# Editing a nanobody against ribosomal protein uL22

The target was the bacterial large ribosomal subunit protein uL22.

Target sequence: MTATAALRHLRMSPRKLRPLCNEVRGKKVGDAVSFLMACRRKAAVPLLKLVRSAVANADRKGGVDVDNLYIRELLCDQGVTMKRWLTRAKGSASPILKRSSHLKVVLDEFTQ

Starting nanobody, numbered sequentially like the target: QVQLQESGGGLVQAGGSLRLSCAASEHTDNIRATGWFRQAPGKEREFVAAIYLFFDKTYYADSVKGRFTISRDNAKRTQYLQMSSLKPEDTAVYYCAAQRRFGKVRTEENYDYWGQGTQVTVSS

Predicted starting complex, target first:
Amino acid sequence: MTATAALRHLRMSPRKLRPLCNEVRGKKVGDAVSFLMACRRKAAVPLLKLVRSAVANADRKGGVDVDNLYIRELLCDQGVTMKRWLTRAKGSASPILKRSSHLKVVLDEFTQ
Amino acid sequence: QVQLQESGGGLVQAGGSLRLSCAASEHTDNIRATGWFRQAPGKEREFVAAIYLFFDKTYYADSVKGRFTISRDNAKRTQYLQMSSLKPEDTAVYYCAAQRRFGKVRTEENYDYWGQGTQVTVSS
Repeated sequence: MTATAALRHLRMSPRKLRPLCNEVRGKKVGDAVSFLMACRRKAAVPLLKLVRSAVANADRKGGVDVDNLYIRELLCDQGVTMKRWLTRAKGSASPILKRSSHLKVVLDEFTQ
Repeated sequence: QVQLQESGGGLVQAGGSLRLSCAASEHTDNIRATGWFRQAPGKEREFVAAIYLFFDKTYYADSVKGRFTISRDNAKRTQYLQMSSLKPEDTAVYYCAAQRRFGKVRTEENYDYWGQGTQVTVSS
């Protein structure tokens, strides 16, 4: 059985999220949570929320043992990018890009 | 290090209820799971209930499902075991325990911290 969760329109750049996604993809859920909790990067916070939501969804479907779950897929897609302009010295402006992300996790059961 | 102290044990008649408490001596930020085990006279210590704190996911031994409820009060750093419909076979010393790293919650070897135990006696 599989369970999923998604976090859309996250106000955080994929550049900050993907390294953590790569670190935890394929891990047992407990190991992934341990890694993310020890990580001091702000991007760990939404990933922890995402994993927690996916486990809750798995539990709703039929009550699973968290010890038997692993992260089968963890996708980080680019969302909408908003532009803002910084007014600078006469005759120039610098763009500020406000990037967003969509996250999706798929949990699956494994056999020992 | 974290020290655990059980309380709430005692003598109760069959069909009665008790609530056990397990207080931690300090912050439990790095505690991943807490659980309860029990040991009856002449028997091996056995799993009763546990909770993974991050997931708020509870586990119960088959012998106590539907009768016991594990819960946690985050503000007080205390976990509880509400025992209902108690039977004489529930008579045992009850130990609370905690894990620092995720591991199977039913396996006592995966627990790093243990309390001293509290006696629960269920009379006929």

All structures and effects on binding described here came from computation, not experiment.

## Step 1. Positions 32 and 52

With arginine 32 changed to tryptophan and tyrosine 52 to histidine, the nanobody was predicted to bind more weakly. Arg32, in CDR1, had rested against target Met37, while Tyr52, in CDR2, had touched target Val66 and hydrogen-bonded to Asp67. The variant could not be placed reliably, and the starting sequence remained the working design.

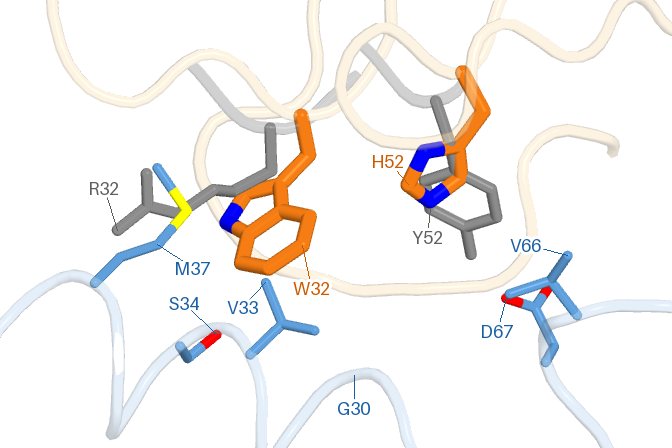
Arginine 32 to tryptophan and tyrosine 52 to histidine near target Met37, Val66 and Asp67, with old side chains gray, new ones orange and target residues blue. In every panel, a dashed line is a polar contact in that particular model; the text follows the consensus of the predictions, so the two can differ.

## Step 2. Positions 54 and 102

Changing phenylalanine 54 to methionine and phenylalanine 102 to leucine was expected to reduce affinity sharply. Phe54, in CDR2, had lain against target Val33, Met37, Leu48 and Arg52, and Phe102, in CDR3, against target Gly30 and Val33. No dependable complex emerged. Both replacements were hydrophobic, so ring shape may have mattered at one or both sites.

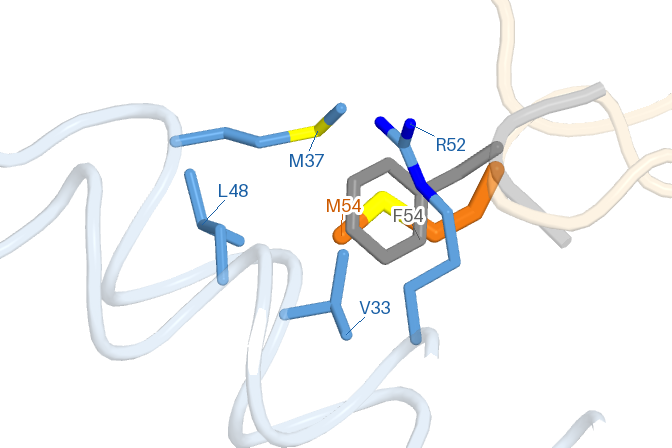
Phenylalanine 54 to methionine, overlaid on the earlier pose, beside target Val33, Met37, Leu48 and Arg52.

## Step 3. Positions 52 and 103

Tyrosine 52 to serine with glycine 103 to aspartate gave a variant predicted to bind much more weakly. Its position was uncertain, but serine probably lacked the reach of Tyr52. Gly103 had grazed target Asp67, so an aspartate there may also have been repelled.

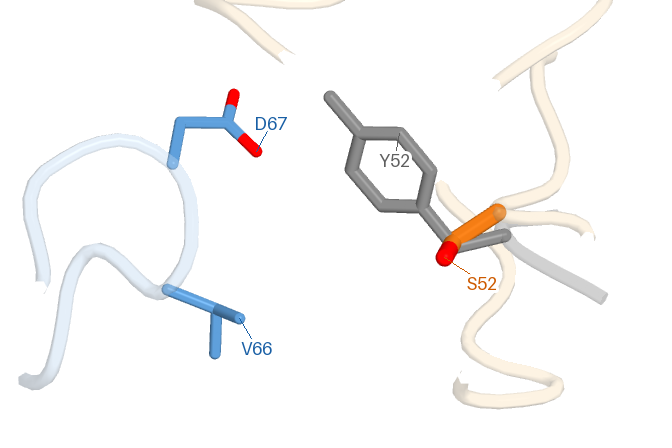
Tyrosine 52 to serine near target Val66 and Asp67.

## Step 4. Positions 34 and 100

Threonine 34 to methionine and arginine 100 to leucine were together expected to enhance affinity. Neither position, in CDR1 and CDR3 respectively, touched the target consistently before or after, so contacts did not explain the gain. The more hydrophobic side chains may have supported the binding loops. Both edits entered the working design.

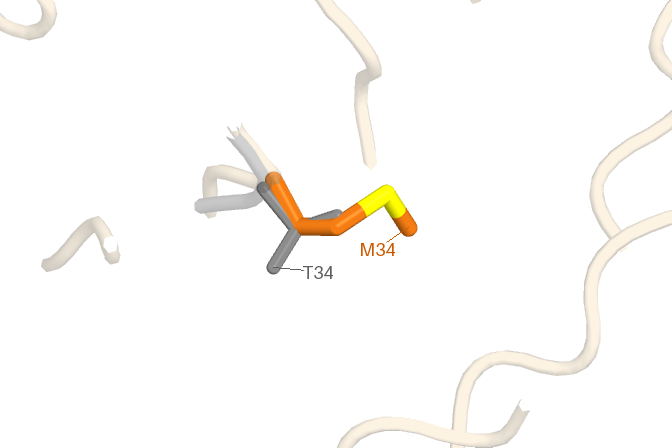
Threonine 34 to methionine, with no target residue close enough to show.

## Step 5. Positions 54 and 55

Editing phenylalanine 54 to tyrosine and phenylalanine 55 to tyrosine was expected to reduce affinity greatly. Phe55 had nestled among target Val29, Val33, Arg52, Val55 and Val66, next to the largely nonpolar site of Phe54. The variant had no trustworthy placement. Burying a hydroxyl without a partner is costly, which may have applied to either ring.

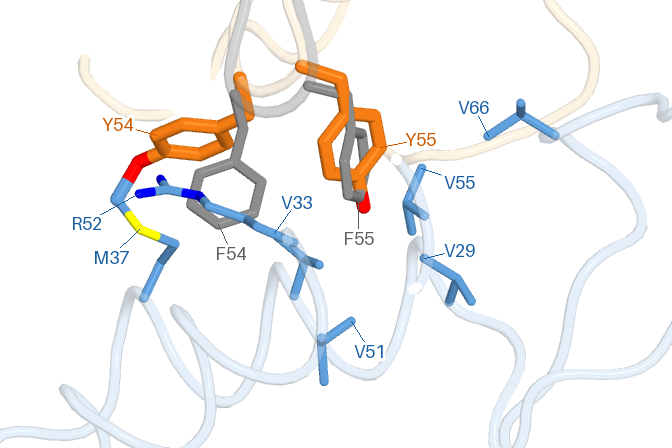
Both phenylalanine to tyrosine edits, at 54 and 55, among target Val29, Val33, Met37, Arg52, Val55 and Val66.

## Step 6. Positions 54 and 102

A variant combining phenylalanine 54 to tryptophan with phenylalanine 102 to tyrosine was predicted to bind more weakly. Both new rings kept the old contacts, including the backbone hydrogen bond from position 54 to target Arg52. However, the nanobody's Tyr52 lost its bond to target Asp67, and Phe55 no longer touched target Arg52. The bulkier tryptophan may have displaced its neighbors.

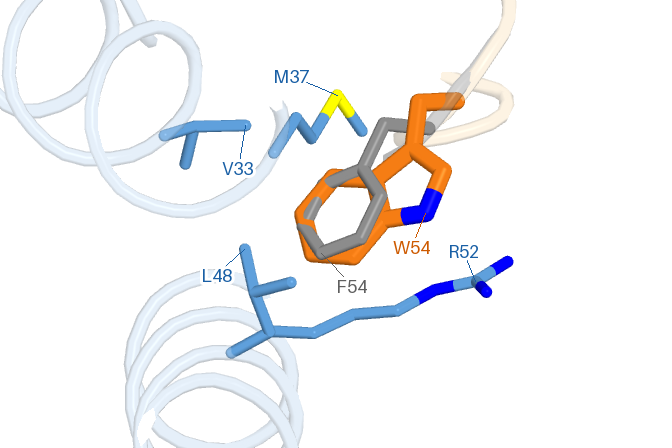
Phenylalanine 54 to tryptophan beside target Val33, Met37, Leu48 and Arg52.

## Step 7. Positions 54 and 104

Much weaker binding was predicted for phenylalanine 54 to isoleucine with lysine 104 to arginine. Lys104, in CDR3, had leaned on target Asp67, and arginine preserved its charge. The complex was too uncertain to interpret, although branched isoleucine may have covered the target's helices less well than Phe54.

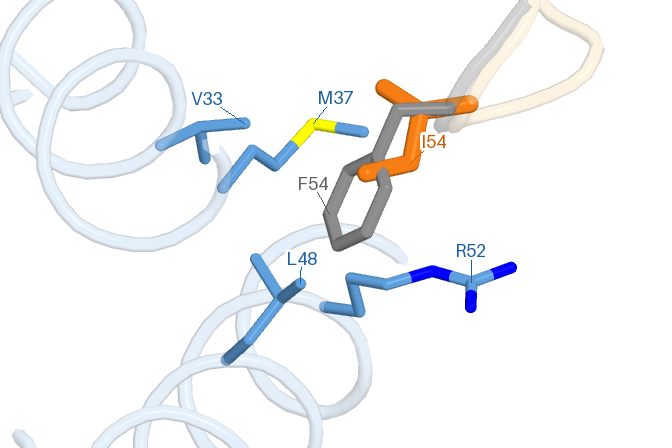
Phenylalanine 54 to isoleucine beside target Val33, Met37, Leu48 and Arg52.

## Step 8. Positions 52 and 103

Tyrosine 52 to proline and glycine 103 to alanine were expected to reduce affinity substantially. No clear binding arrangement emerged. Proline removed the ring that met target Val66 and the hydroxyl available to Asp67, while alanine may have crowded the approach to that aspartate.

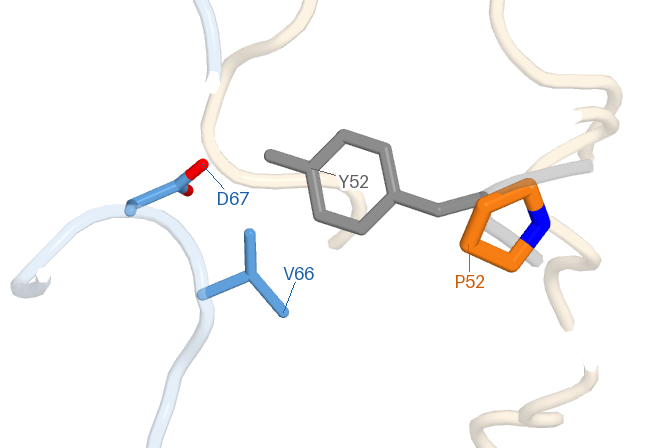
Tyrosine 52 to proline near target Val66 and Asp67.

## Step 9. Positions 52 and 59

With tyrosine 52 changed to threonine and tyrosine 59 to isoleucine, the nanobody was predicted to bind far more weakly. Tyr59, in CDR2, had rested on target Asp65 and hydrogen-bonded to the backbone of Val66. The variant's placement was doubtful, but isoleucine could not offer that side-chain bond, and threonine was much shorter than Tyr52.

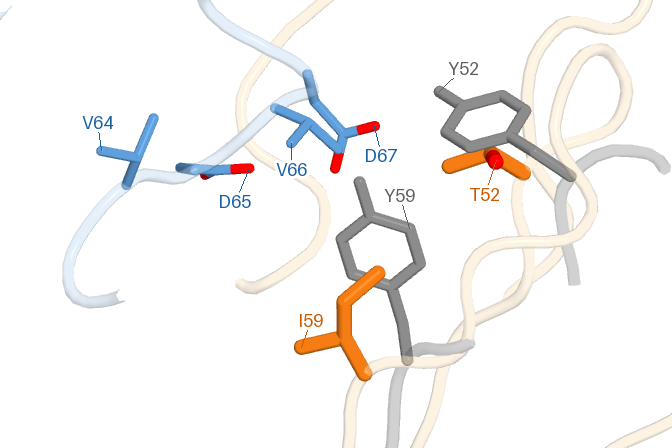
Tyrosine 59 to isoleucine and tyrosine 52 to threonine along target Val64, Asp65, Val66 and Asp67.

## Step 10. Positions 57 and 102

Lysine 57 to isoleucine with phenylalanine 102 to tyrosine was expected to enhance affinity greatly. Ile57, in CDR2, gave up the lysine's salt bridge to target Asp59 but still touched that residue and Val66. Tyr102 stayed against target Gly30 and Val33. Elsewhere, Tyr59 gained a hydrogen bond to the target's Val64 backbone, Lys104 formed salt bridges with target Asp65 and Asp67, and Tyr52 lost its bond to Asp67.

A compact hydrophobic side chain beside target Val66 may have seated the loop better. Tyr102 had also appeared in step 6, with a different partner, so neither edit could be credited alone. Both joined the working design.

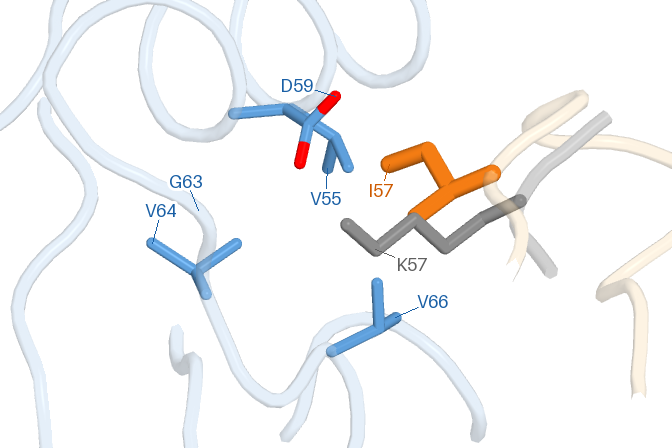
Lysine 57 to isoleucine near target Val55, Asp59, Val64 and Val66.

## Step 11. Positions 59 and 102

Weaker binding was predicted after editing tyrosine 59 to methionine and tyrosine 102 to tryptophan. Trp102 kept its packing and added hydrogen bonds to target Ser34 and the Gly30 backbone. Tyr52 also gained a bond to target Asp65, and Ile57 reached target Val55. Met59, however, only brushed target Val64, forfeiting both bonds to the target's backbone, and Lys104 lost its salt bridge to Asp67. These losses apparently outweighed the gains.

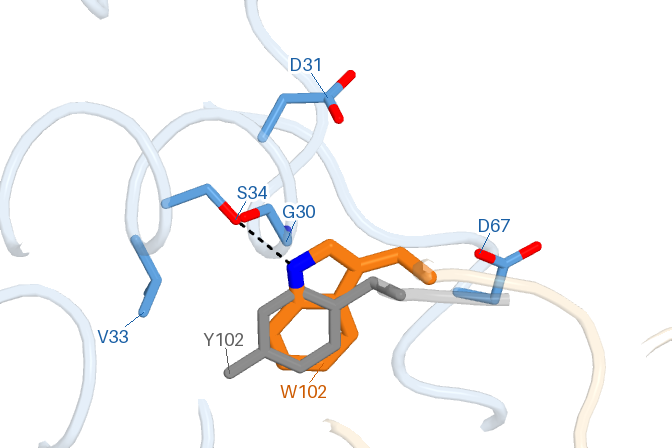
Tyrosine 102 to tryptophan beside target Gly30, Val33 and Ser34.

## Step 12. Positions 32 and 55

Arginine 32 to asparagine with phenylalanine 55 to isoleucine was expected to reduce affinity severely. Arg32 had only skimmed target Ser34 and Met37, whereas Phe55 had pressed against target Val33, Arg52, Val55 and Val66. Losing the ring seemed the likelier cause, though no reliable structure supported this.

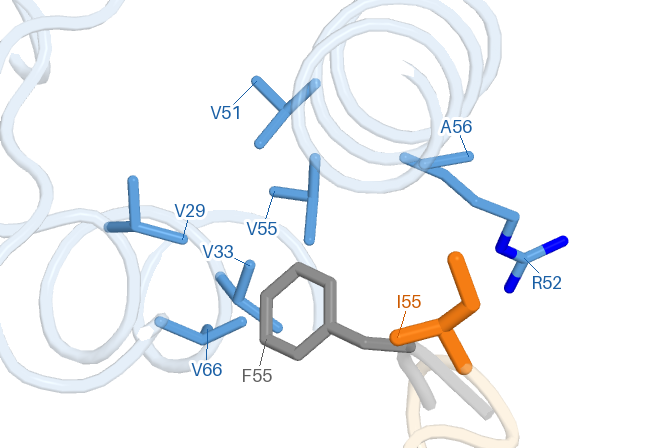
Phenylalanine 55 to isoleucine among target Val29, Val33, Arg52, Val55 and Val66.

## Step 13. Positions 30 and 104

The variant with asparagine 30 to serine and lysine 104 to serine was predicted to bind more tightly. Position 30, in CDR1, made no lasting target contact in either form. Ser104 traded the lysine's salt bridges with target Asp65 and Asp67 for a backbone hydrogen bond to Asp67. Exposed salt bridges often contribute little, and the smaller residue may have let the loop settle closer. The working design took both edits.

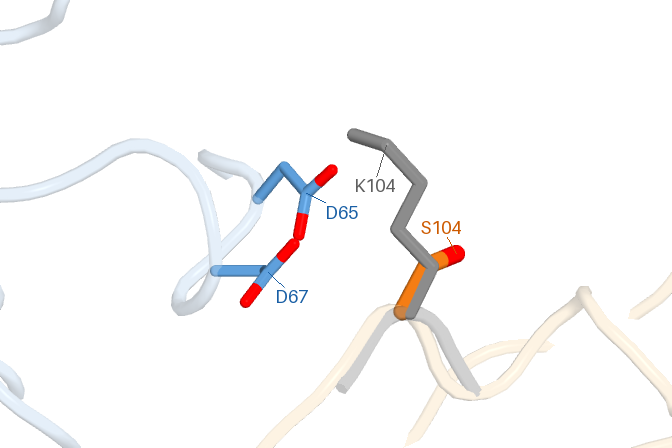
Lysine 104 to serine near target Asp65 and Asp67.

## Step 14. Positions 52 and 102

A large reduction in affinity was expected from tyrosine 52 to arginine with tyrosine 102 to histidine. The variant found no convincing position. The tyrosines had covered target Val66 and the Gly30 and Val33 patch respectively, nonpolar surfaces that probably suited the more polar replacements poorly.

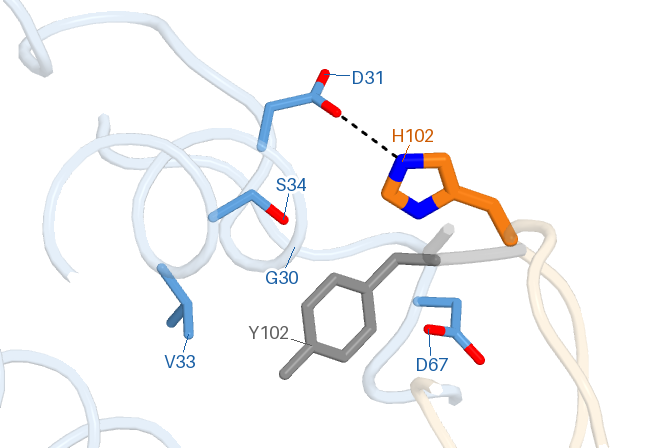
Tyrosine 102 to histidine near target Gly30, Val33 and Ser34.

## Step 15. Positions 53 and 108

Leucine 53 to tryptophan and glutamate 108 to proline produced a nanobody predicted to bind more weakly. Neither site, in CDR2 and CDR3 respectively, held a steady target contact before or after. The nanobody's Arg72 now lay close to target Arg52, suggesting a shift that brought like charges together.

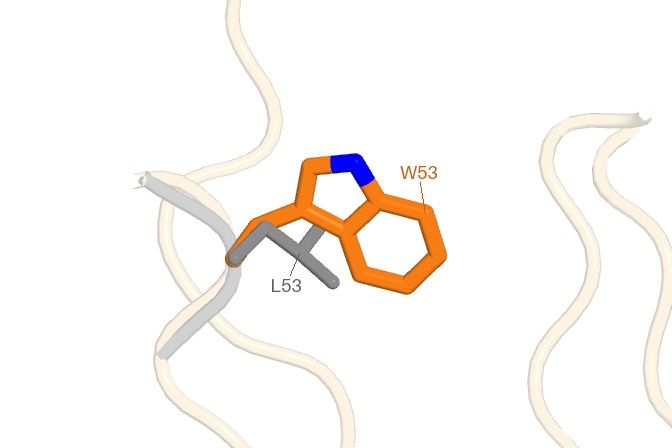
Leucine 53 to tryptophan, with no target residue within drawing range.

## Step 16. Positions 102 and 103

Tyrosine 102 to leucine with glycine 103 to threonine was expected to reduce affinity markedly. Leu102 still met target Gly30 and Val33, and Thr103 still grazed target Asp67. New contacts even appeared: Arg32 with target Met37, Ser104 with Asp67, and a salt bridge from Arg106 to Asp65. Contacts thus did not explain the loss, which may have reflected the missing ring or a stiffer loop.

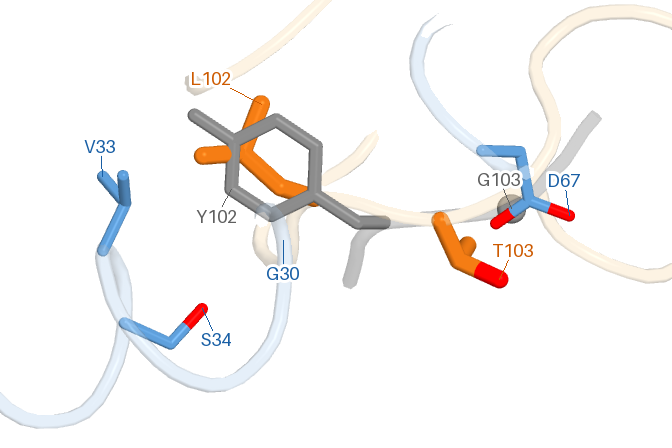
Tyrosine 102 to leucine and glycine 103 to threonine near target Gly30, Val33 and Asp67.

## Step 17. Positions 56 and 59

With aspartate 56 changed to glycine and tyrosine 59 to leucine, the nanobody was predicted to bind much more weakly. Its arrangement on the target was unresolved. Asp56 had made no consistent target contact, though glycine could have loosened CDR2. Leucine lacked the hydroxyl with which Tyr59 could bond to the target backbone at Val64 and Val66.

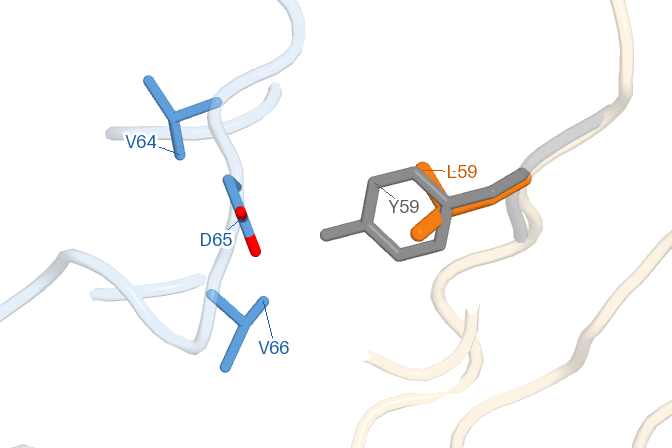
Tyrosine 59 to leucine, overlaid on the earlier pose, beside target Val64, Asp65 and Val66.

## Step 18. Positions 54 and 104

Phenylalanine 54 to methionine with serine 104 to glycine was expected to reduce affinity steeply. Again the complex was poorly defined. Glycine could in principle have kept the backbone bond to target Asp67, so suspicion fell mainly on losing the Phe54 ring, as in step 2.

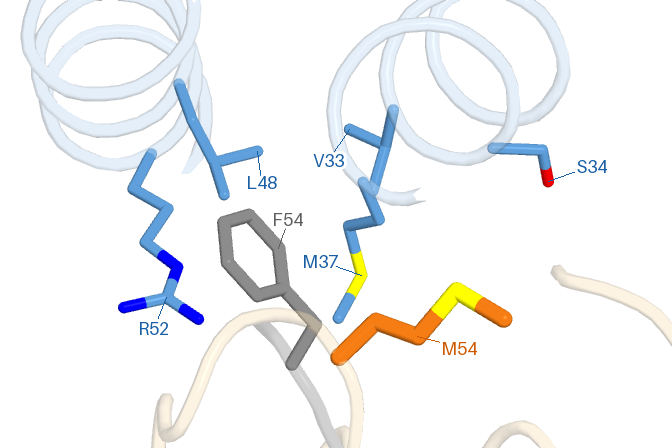
Phenylalanine 54 to methionine near target Val33, Met37, Leu48 and Arg52.

## The final design

The best design came from step 13 and carried Ser30, Met34, Ile57, Leu100, Tyr102 and Ser104. It had a confidently modelled interface and was predicted to bind far more tightly than the starting nanobody.

Final sequence: QVQLQESGGGLVQAGGSLRLSCAASEHTDSIRAMGWFRQAPGKEREFVAAIYLFFDITYYADSVKGRFTISRDNAKRTQYLQMSSLKPEDTAVYYCAAQLRYGSVRTEENYDYWGQGTQVTVSS

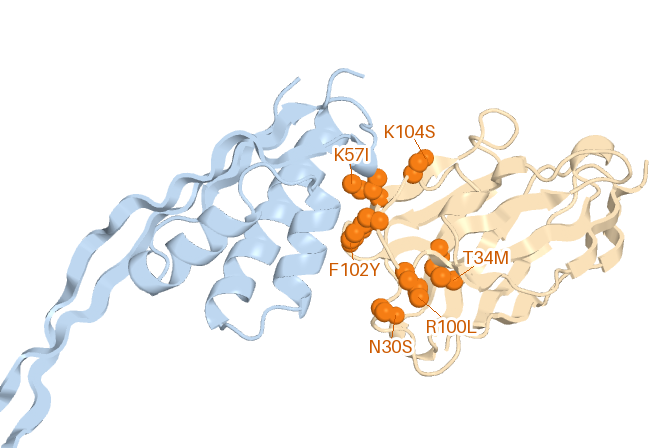
The final complex, with the target pale blue, the nanobody pale orange and side chains differing from the start as orange spheres.

## What the target wanted

The predictions favored aromatic rings on the target's hydrophobic helical surface: Phe54 against Val33, Met37, Leu48 and Arg52, Phe55 against Arg52 and the surrounding valines, and tyrosine or phenylalanine at 102 over Gly30 and Val33. Around target Val66, they favored Tyr52 and Ile57 for packing, Tyr59 for hydrogen bonds to the target backbone, and Gly103 with a small Ser104 beside Asp67. Salt bridges to the target's aspartates appeared dispensable. Away from the interface, Met34 with Leu100 accompanied a predicted gain, as did Ser30 with Ser104.

The predictions disfavored every variant that replaced Tyr52, Phe54, Phe55, Tyr59 or Gly103, or put leucine, histidine or tryptophan at 102. They also cautioned against bringing positive charge near target Arg52. Because all edits came in pairs, these preferences for individual positions remained inferences.